The surface this binder covers is a mostly helical stretch of an XRE-family HTH domain DNA-binding transcriptional regulator from Bittarella massiliensis, where aliphatic and aromatic side chains lie among polar and charged ones. All structures and binding effects here were computed, not measured.

Target sequence: MVGDKIREIRKEHNMTQEQLAQKIGVKRSVVSKYETGNIVPSIDQLYKIADVFSIWIGELLDNMTGDIIDNVIKKSAGAIVYGALQKEDEEIERTNAKLDIIVEIMFEELNEKGQQVAVERVQELARIAEYRKPSGPSQPQAKESEPDSDPNNA

Starting 70-residue minibinder: SREEQRRRLRRWFRRNERRVRRALRALREAGEEFPGVDPEALRPAEDELQQFFMVLFEIFVRALDRIDAA

Folding the sequences together gives this model.
């Protein structure tokens, strides 16, 4: 946060919160609130702080975006992982339901000859390319066949 | 010079804007790509990024005004 950067630079300059407050025209309690993040300094105050330390205002604001994004991602990671695990469980349950149907028919409705024929029919289906699971994506694909229209843009 | 300051400020804004937009797009795509993820569980994160983008924009406009007024 910008408050952490202000505190860091202030301490590097061996300056107390009171001394910084005097130089930027606020009470010490306001500097304390800036540094804890309770109050975000105005742009005018950020320029005053930058002037006190003889730095460009962008140095106070560098990495602020990264810190915000990292915090947001950390807060949302649990929700993403939980949802992915629940989706995987649902797929397992659907597979088990199919197996339950097959097992019930195989052992409670078919005789031994019918069971043998059922196995043969499943093996026949497995030889039909349309009904097979796709191969993994190990084949090279031209990802760049989608035109990127302009290498000159940033 | 003032033109140099404007150029540095625009680069700063574009760099940070791009990062926020990329993060926001990634959150939205995660909500669509993983149907088990409740989109409402991600909304506070999206709102925080949108609010932060508005803060970035306010900082940019005020800094430009300061450079132009100098």
């Amino acid at each position: 946060m910008v408050g952490d950067k202000i505190r860091e630079i202030r301490k590097e300059h061996n300056m107390t919160q009171e001394q910084l407050a005097q130089k930027i025209g606020v009470k010490r309690s306001v500097v304390s609130k800036y540094e804890t993040g309770n109050i975000v300094p105005s742009i005018d105050q950020l320029y005053k702080i930058a002037d006190v330390f003889s730095i460009w205002i962008g140095e106070l604001l560098d990495n602020m975006t990264g810190d915000i994004i990292d915090n947001v991602i950390k807060k949302s990671a649990g929700a993403i992982v939980y949802g992915a695990l629940q989706k995987e469980d649902e797929e397992i349950e659907r597979t088990n339901a199919k197996l339950d149907i097959i097992v019930e028919i195989m052992f409670e409705e078919l005789n031994e000859k019918g069971q043998q024929v059922a196995v043969e029919r499943v093996q026949e289906l497995a030889r039909i390319a349309e009904y097979r699971k796709p191969s993994g994506p190990s084949q090279p694909q031209a990802k760049e066949s989608e035109p990127d229209s302009d290498p000159n843009n940033a | 010079s003032r033109e140099e300051q404007r150029r540095r400020l625009r680069r700063w804004f574009r760099r940070n804007e791009r990062r926020v937009r990329r993060a926001l797009r990634a959150l939205r795509e995660a909500g669509e790509e993983f149907p088990g993820v409740d989109p409402e569980a991600l909304r506070p994160a999206e709102d925080e990024l949108q609010q932060f983008f508005m803060v970035l924009f306010e900082i940019f406009v005020r800094a430009l005004d300061r450079i132009d007024a100098a």

The binder met the target through two helices and their connecting loop. Each round made replacements in the current lead, initially the starting design.

Round 1 tried R to H at position 8 and G to A at position 36. In helix 1, R8 had rested on target W56, while loop residue G36 grazed target G83 and K87. The result was a looser predicted binder. It could not be placed reliably, so no contacts explained the loss.

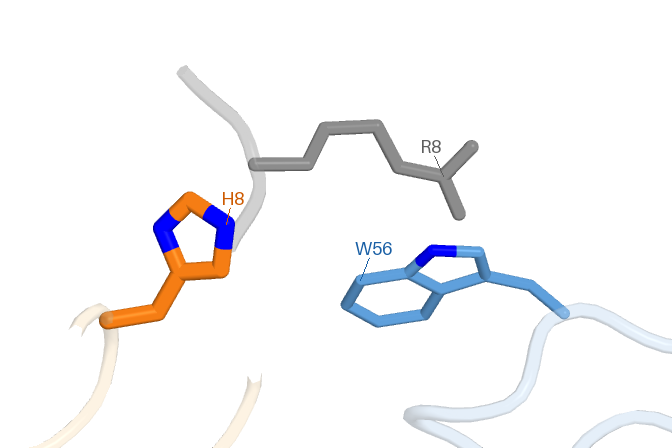
R to H at position 8 near target W56, overlaid on the earlier pose, with the old side chain gray, the new one orange and the target blue. Dashes in these pictures mark polar contacts in a single prediction; some don't hold up in repeat predictions, and the text doesn't count them.

Round 2 paired N to D at position 16 with L to Q at position 49. N16 had hydrogen-bonded to target T65, and L49, in helix 2, lay against target V72. Under these replacements, predicted binding was worse, with no dependable pose. An acid near target D62 or a polar amide against valine may have been unfavorable.

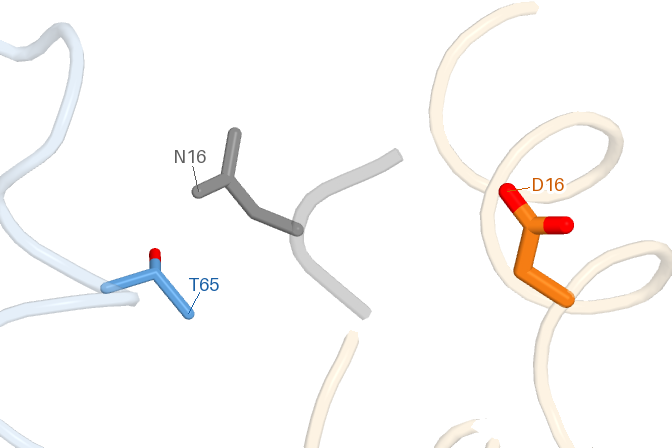
N to D at position 16 near target T65, overlaid on the earlier pose.

Round 3 made R to K at position 8, R to V at position 15 and I to V at position 67. R8 had touched target W56, R15 formed a salt bridge with target D62, and I67 had no regular partner. The model estimated diminished binding and left the placement uncertain. Valine cannot form that salt bridge, which possibly contributed.

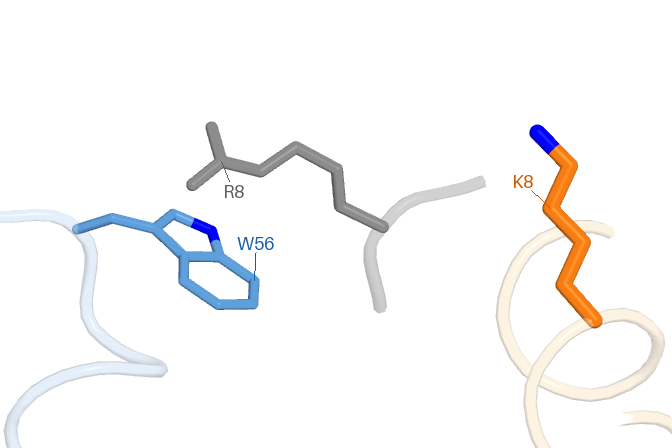
R to K at position 8 near target W56, overlaid on the earlier pose.

Round 4 combined A to G at position 23, A to K at position 45 and R to K at position 66. A23 had sat against target I69, A45 brushed target V72 and S76, and R66 engaged target Y47 and D51. This variant was predicted to bind more loosely, in no settled orientation. Glycine may have cost both packing and helix stability.

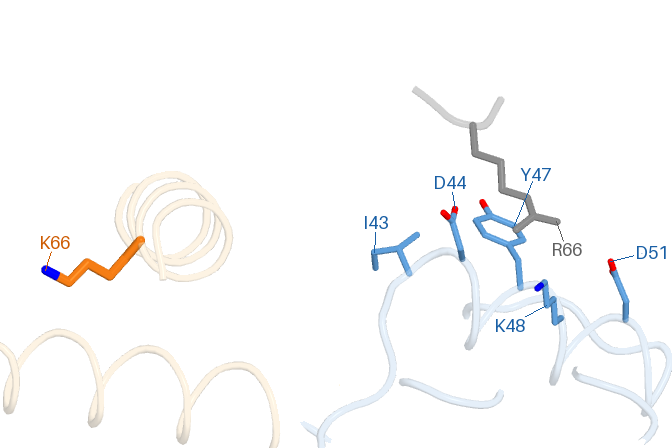
R to K at position 66 near target Y47 and D51, overlaid on the earlier pose.

Round 5 brought R to Y at position 8, I to V at position 59 and R to I at position 66. The arginines had contacted target W56, Y47 and D51, and I59 lay on target I43 and L61. Computed binding was worse. Without a trustworthy pose, losing the salt bridge to D51 was only one possible cause.

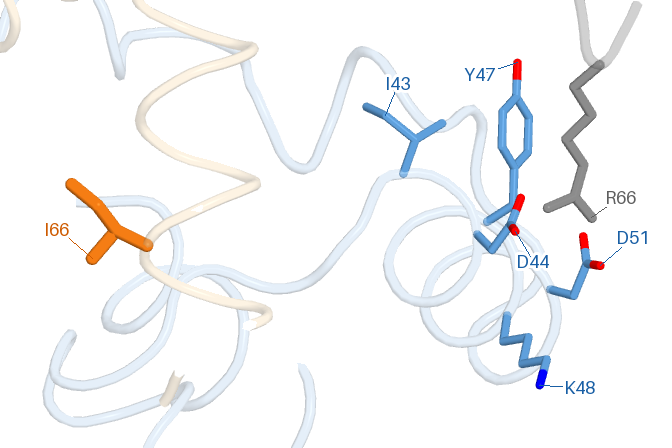
R to I at position 66 near target Y47 and D51, overlaid on the earlier pose.

Round 6 tested F to Y at position 52 with I to V at position 59, both in helix 2. F52 had covered target M64, T65 and I68, and I59 target I43 and L61. The model estimated a large boost in binding, and this became the current lead. Y52 kept the ring's contacts and added hydrogen bonds to target T65 and the backbone of L61 and T65, while V59 retained L61. The hydroxyl plausibly anchored the ring, though neither replacement was tested alone.

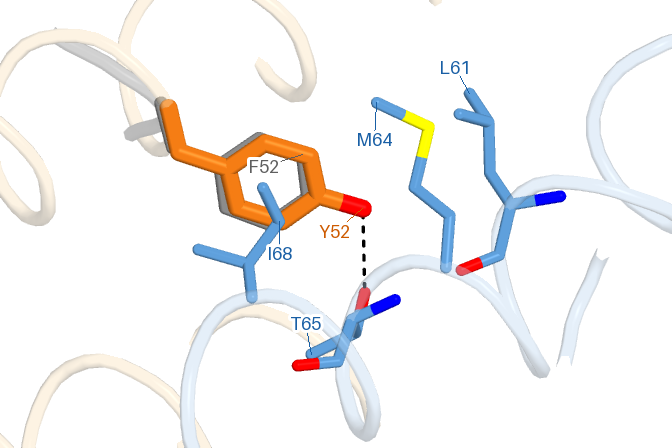
F to Y at position 52 among target L61, M64, T65 and I68, with the old binder overlaid on the new pose.

Round 7 tried N to Q at position 16 and A to Q at position 45. In the current lead, N16 hydrogen-bonded to target D62 and T65, and A45 hardly reached target V72 and S76. The result was a tighter predicted binder, and both replacements were carried forward. Q16 kept the same partners, while Q45 lay along target V72 and K75, suggesting that extra reach helped.

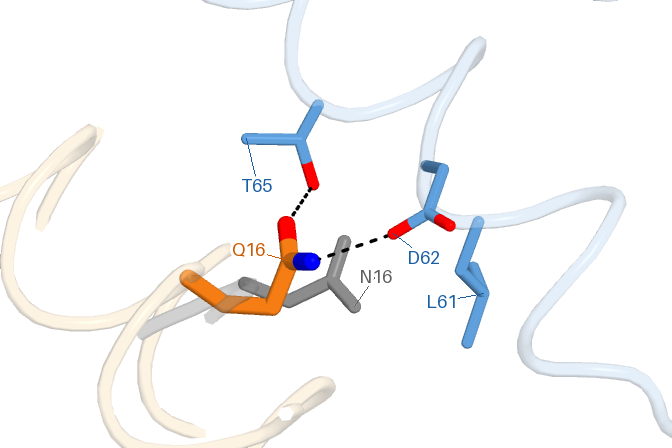
N to Q at position 16 beside target L61, D62 and T65.

Round 8 made Q to L at position 45 and F to M at position 53. Q45 had touched target V72 and K75, whereas F53 had no consistent contact. Under this pair, predicted binding was worse. L45 shifted to target K75 and S76, and binder E48 lost its contacts with target V72 and K75. Glutamine may suit this partly charged patch better, although M53 could also have mattered.

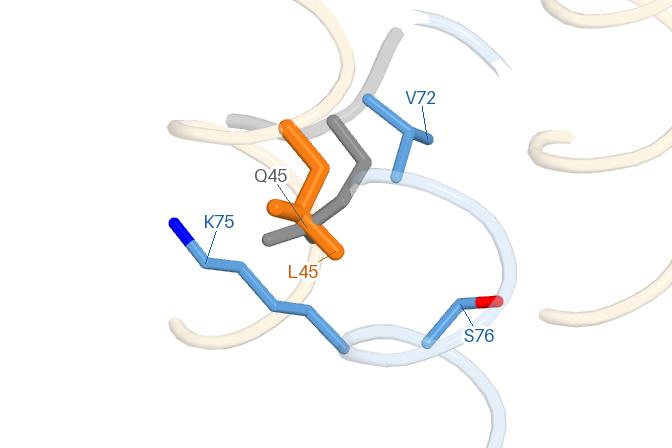
Q to L at position 45 beside target V72, K75 and S76.

Round 9 introduced E to M at position 33 and F to L at position 34. E33 had made no lasting contact, and loop residue F34 leaned on target I80. The model estimated essentially unchanged binding, so the current lead stayed. L34 still reached I80, which apparently did not require an aromatic partner.

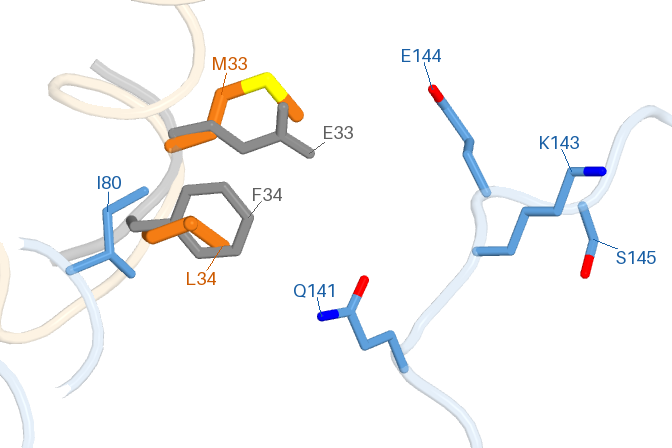
F to L at position 34 and E to M at position 33, with target residues including I80.

Round 10 combined L to F at position 27, A to P at position 41 and R to H at position 62. L27 had touched target V72, A41 skimmed target A79, and R62 rested on target Y47. The variant was a far looser predicted binder. F27 spread across target V72, S76 and V81, but H62 scarcely met Y47, P41 had no stable contact, and binder V37 left target I80. The bulky ring or the helical proline might have displaced the loop.

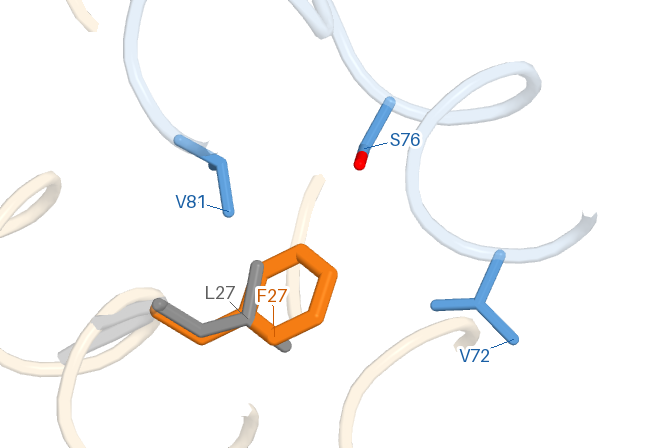
L to F at position 27 near target V72, S76 and V81, with the old binder overlaid on the new pose.

Round 11 made A to F at position 41, V to Q at position 55 and A to E at position 63. The alanines had only grazed target A79 and W56, respectively, and V55 touched target I43. Predicted binding was better, and all three entered the current lead. F41 met target Y82, Q55 kept I43, and E63 hydrogen-bonded to target Y47 and W56 while resting against Y47 and I57. Filling both underused alanine sites probably helped, though their shares could not be separated.

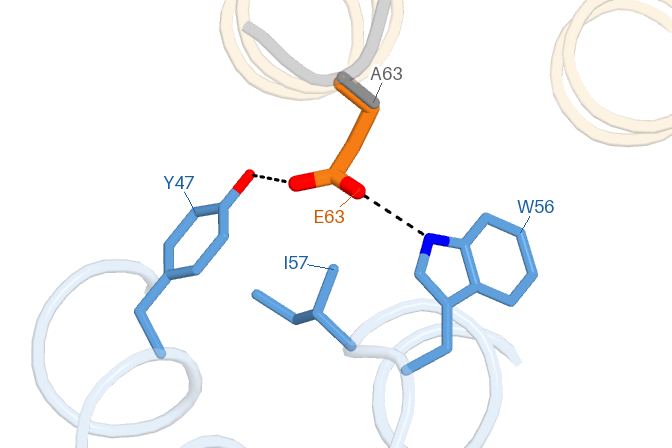
A to E at position 63 near target Y47, W56 and I57, with the old binder overlaid on the new pose.

Round 12 tested E to Q at position 17, R to Y at position 19 and F to Y at position 57. Only R19 had steadily engaged the target, lying on T65 and hydrogen-bonding to the backbone of D62. The model estimated reduced binding. Y19 kept the packing but lost the hydrogen bond, a plausible cause.

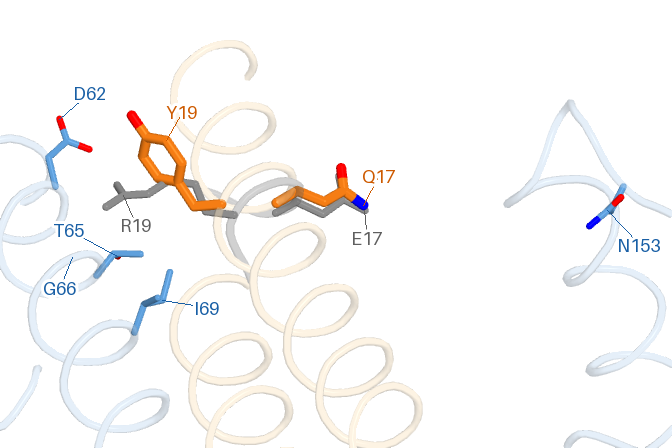
R to Y at position 19 and E to Q at position 17, with target D62, T65, G66 and I69.

Round 13 paired L to I at position 42 with E to L at position 48. L42 had contacted target S76 and I80, and E48 touched target V72 and formed a salt bridge with K75. The variant was predicted to bind about as tightly as the current lead and was not kept. Both new side chains made only glancing contacts, perhaps offset by binder L56 settling on target L61.

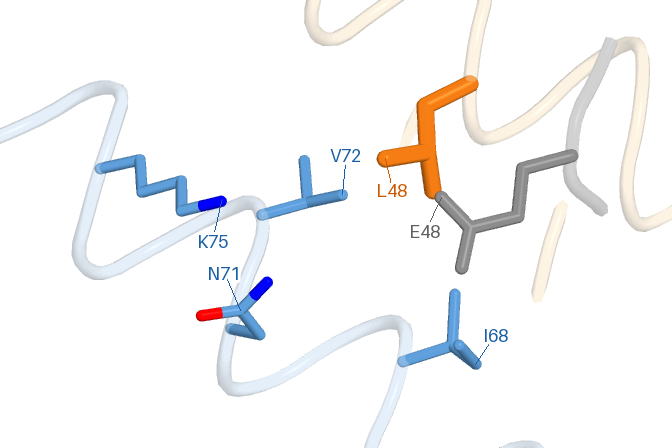
E to L at position 48 near target I68, N71, V72 and K75.

Round 14 brought R to A at position 28, E to K at position 32 and L to H at position 49. Only L49 had a regular partner, target V72. Under these replacements, computed binding was far worse. H49 reached target I68 and V72, but binder Q45 and E48 lost V72, and binder L42 lost target S76. Polar histidine may have fitted this hydrophobic patch poorly and unsettled its neighbors.

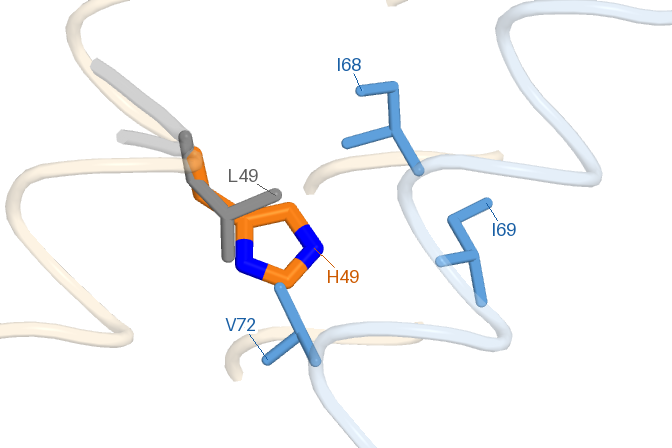
L to H at position 49 beside target I68, I69 and V72.

Round 15 made F to W at position 53 and E to I at position 63. F53 had no steady partner, while E63 hydrogen-bonded to target Y47 and W56. The model estimated diminished binding. W53 gained no lasting contact, and I63 merely brushed target Y47, W56 and I57. Its side chain cannot accept hydrogen bonds, which likely contributed.

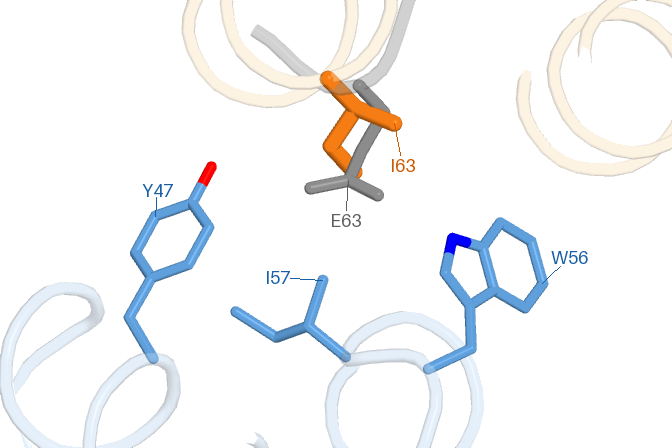
E to I at position 63 beside target Y47, W56 and I57.

Round 16 tried A to I at position 23 with E to L at position 48. A23 had touched target I69, and E48 target V72 and K75. Predicted binding was about as tight as before, and the current lead stayed. I23 kept I69, L48 skimmed target I68 and V72, and binder L56 again met target L61. The salt bridge once more appeared dispensable.

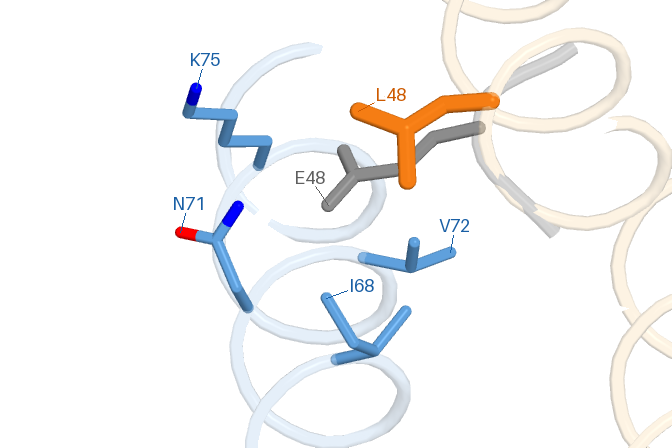
E to L at position 48 with target I68, N71, V72 and K75.

Round 17 combined R to Y at position 19, Y to L at position 52 and V to Y at position 59. R19 had bonded to the backbone of target D62, Y52 bonded to target T65 while covering M64 and I68, and V59 touched target I43, Y47 and L61. Predicted binding was far worse, and no reliable pose emerged. Lost hydrogen bonds or crowding at position 59 could have been responsible.

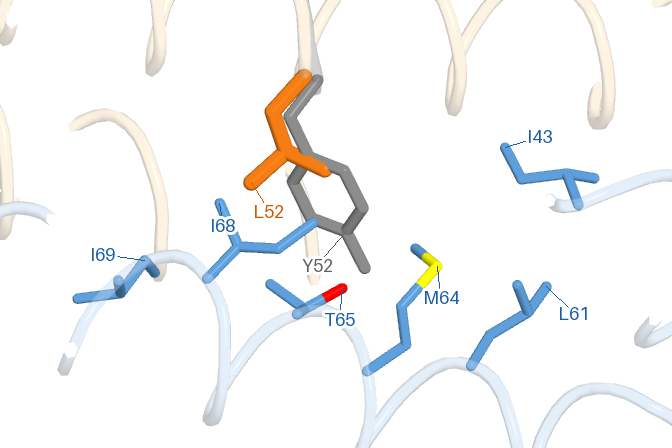
Y to L at position 52 near target M64, T65 and I68.

The best design overall came from round 11 and was predicted to bind far better than the start, with a confidently modelled interface. It carried the replacements Q16, F41, Q45, Y52, Q55, V59 and E63.

Final sequence: SREEQRRRLRRWFRRQERRVRRALRALREAGEEFPGVDPEFLRPQEDELQQYFMQLFEVFVRELDRIDAA

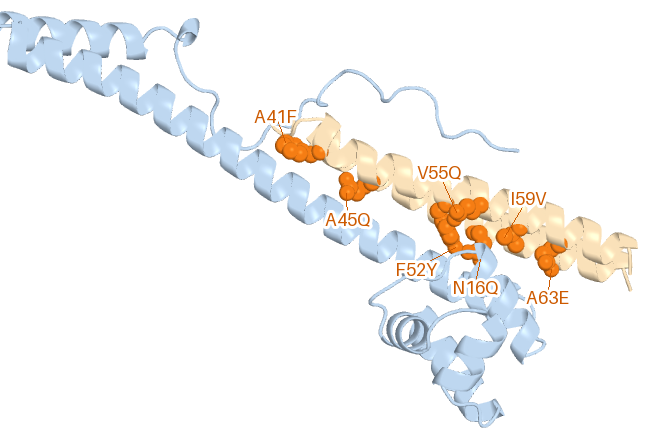
The whole final complex, with the target pale blue, the binder pale orange and side chains that differ from the start as orange spheres.

For this target, the predictions favored hydrophobic packing secured by hydrogen bonds, although every round changed several positions together. At the center, they favored binder Y52 against target M64, T65 and I68, with binder W12, R15, Q16 and R19 supplying polar partners around target D62 and T65. At one end, they favored an acceptor such as binder E63 for target Y47 and W56, with compact V59 nearby. Toward the other, they favored binder L27 and L49 on target V72, binder Q45 beside target K75, binder F41 on target Y82, and hydrophobic loop residues over target I80.

Binder positions 23, 34, 42 and 48 tolerated the aliphatic replacements tried. The predictions disfavored variants that put polar residues at binder position 49, placed glycine or proline in the helices, or removed hydrogen-bonding side chains from positions 15, 19, 52 or 63.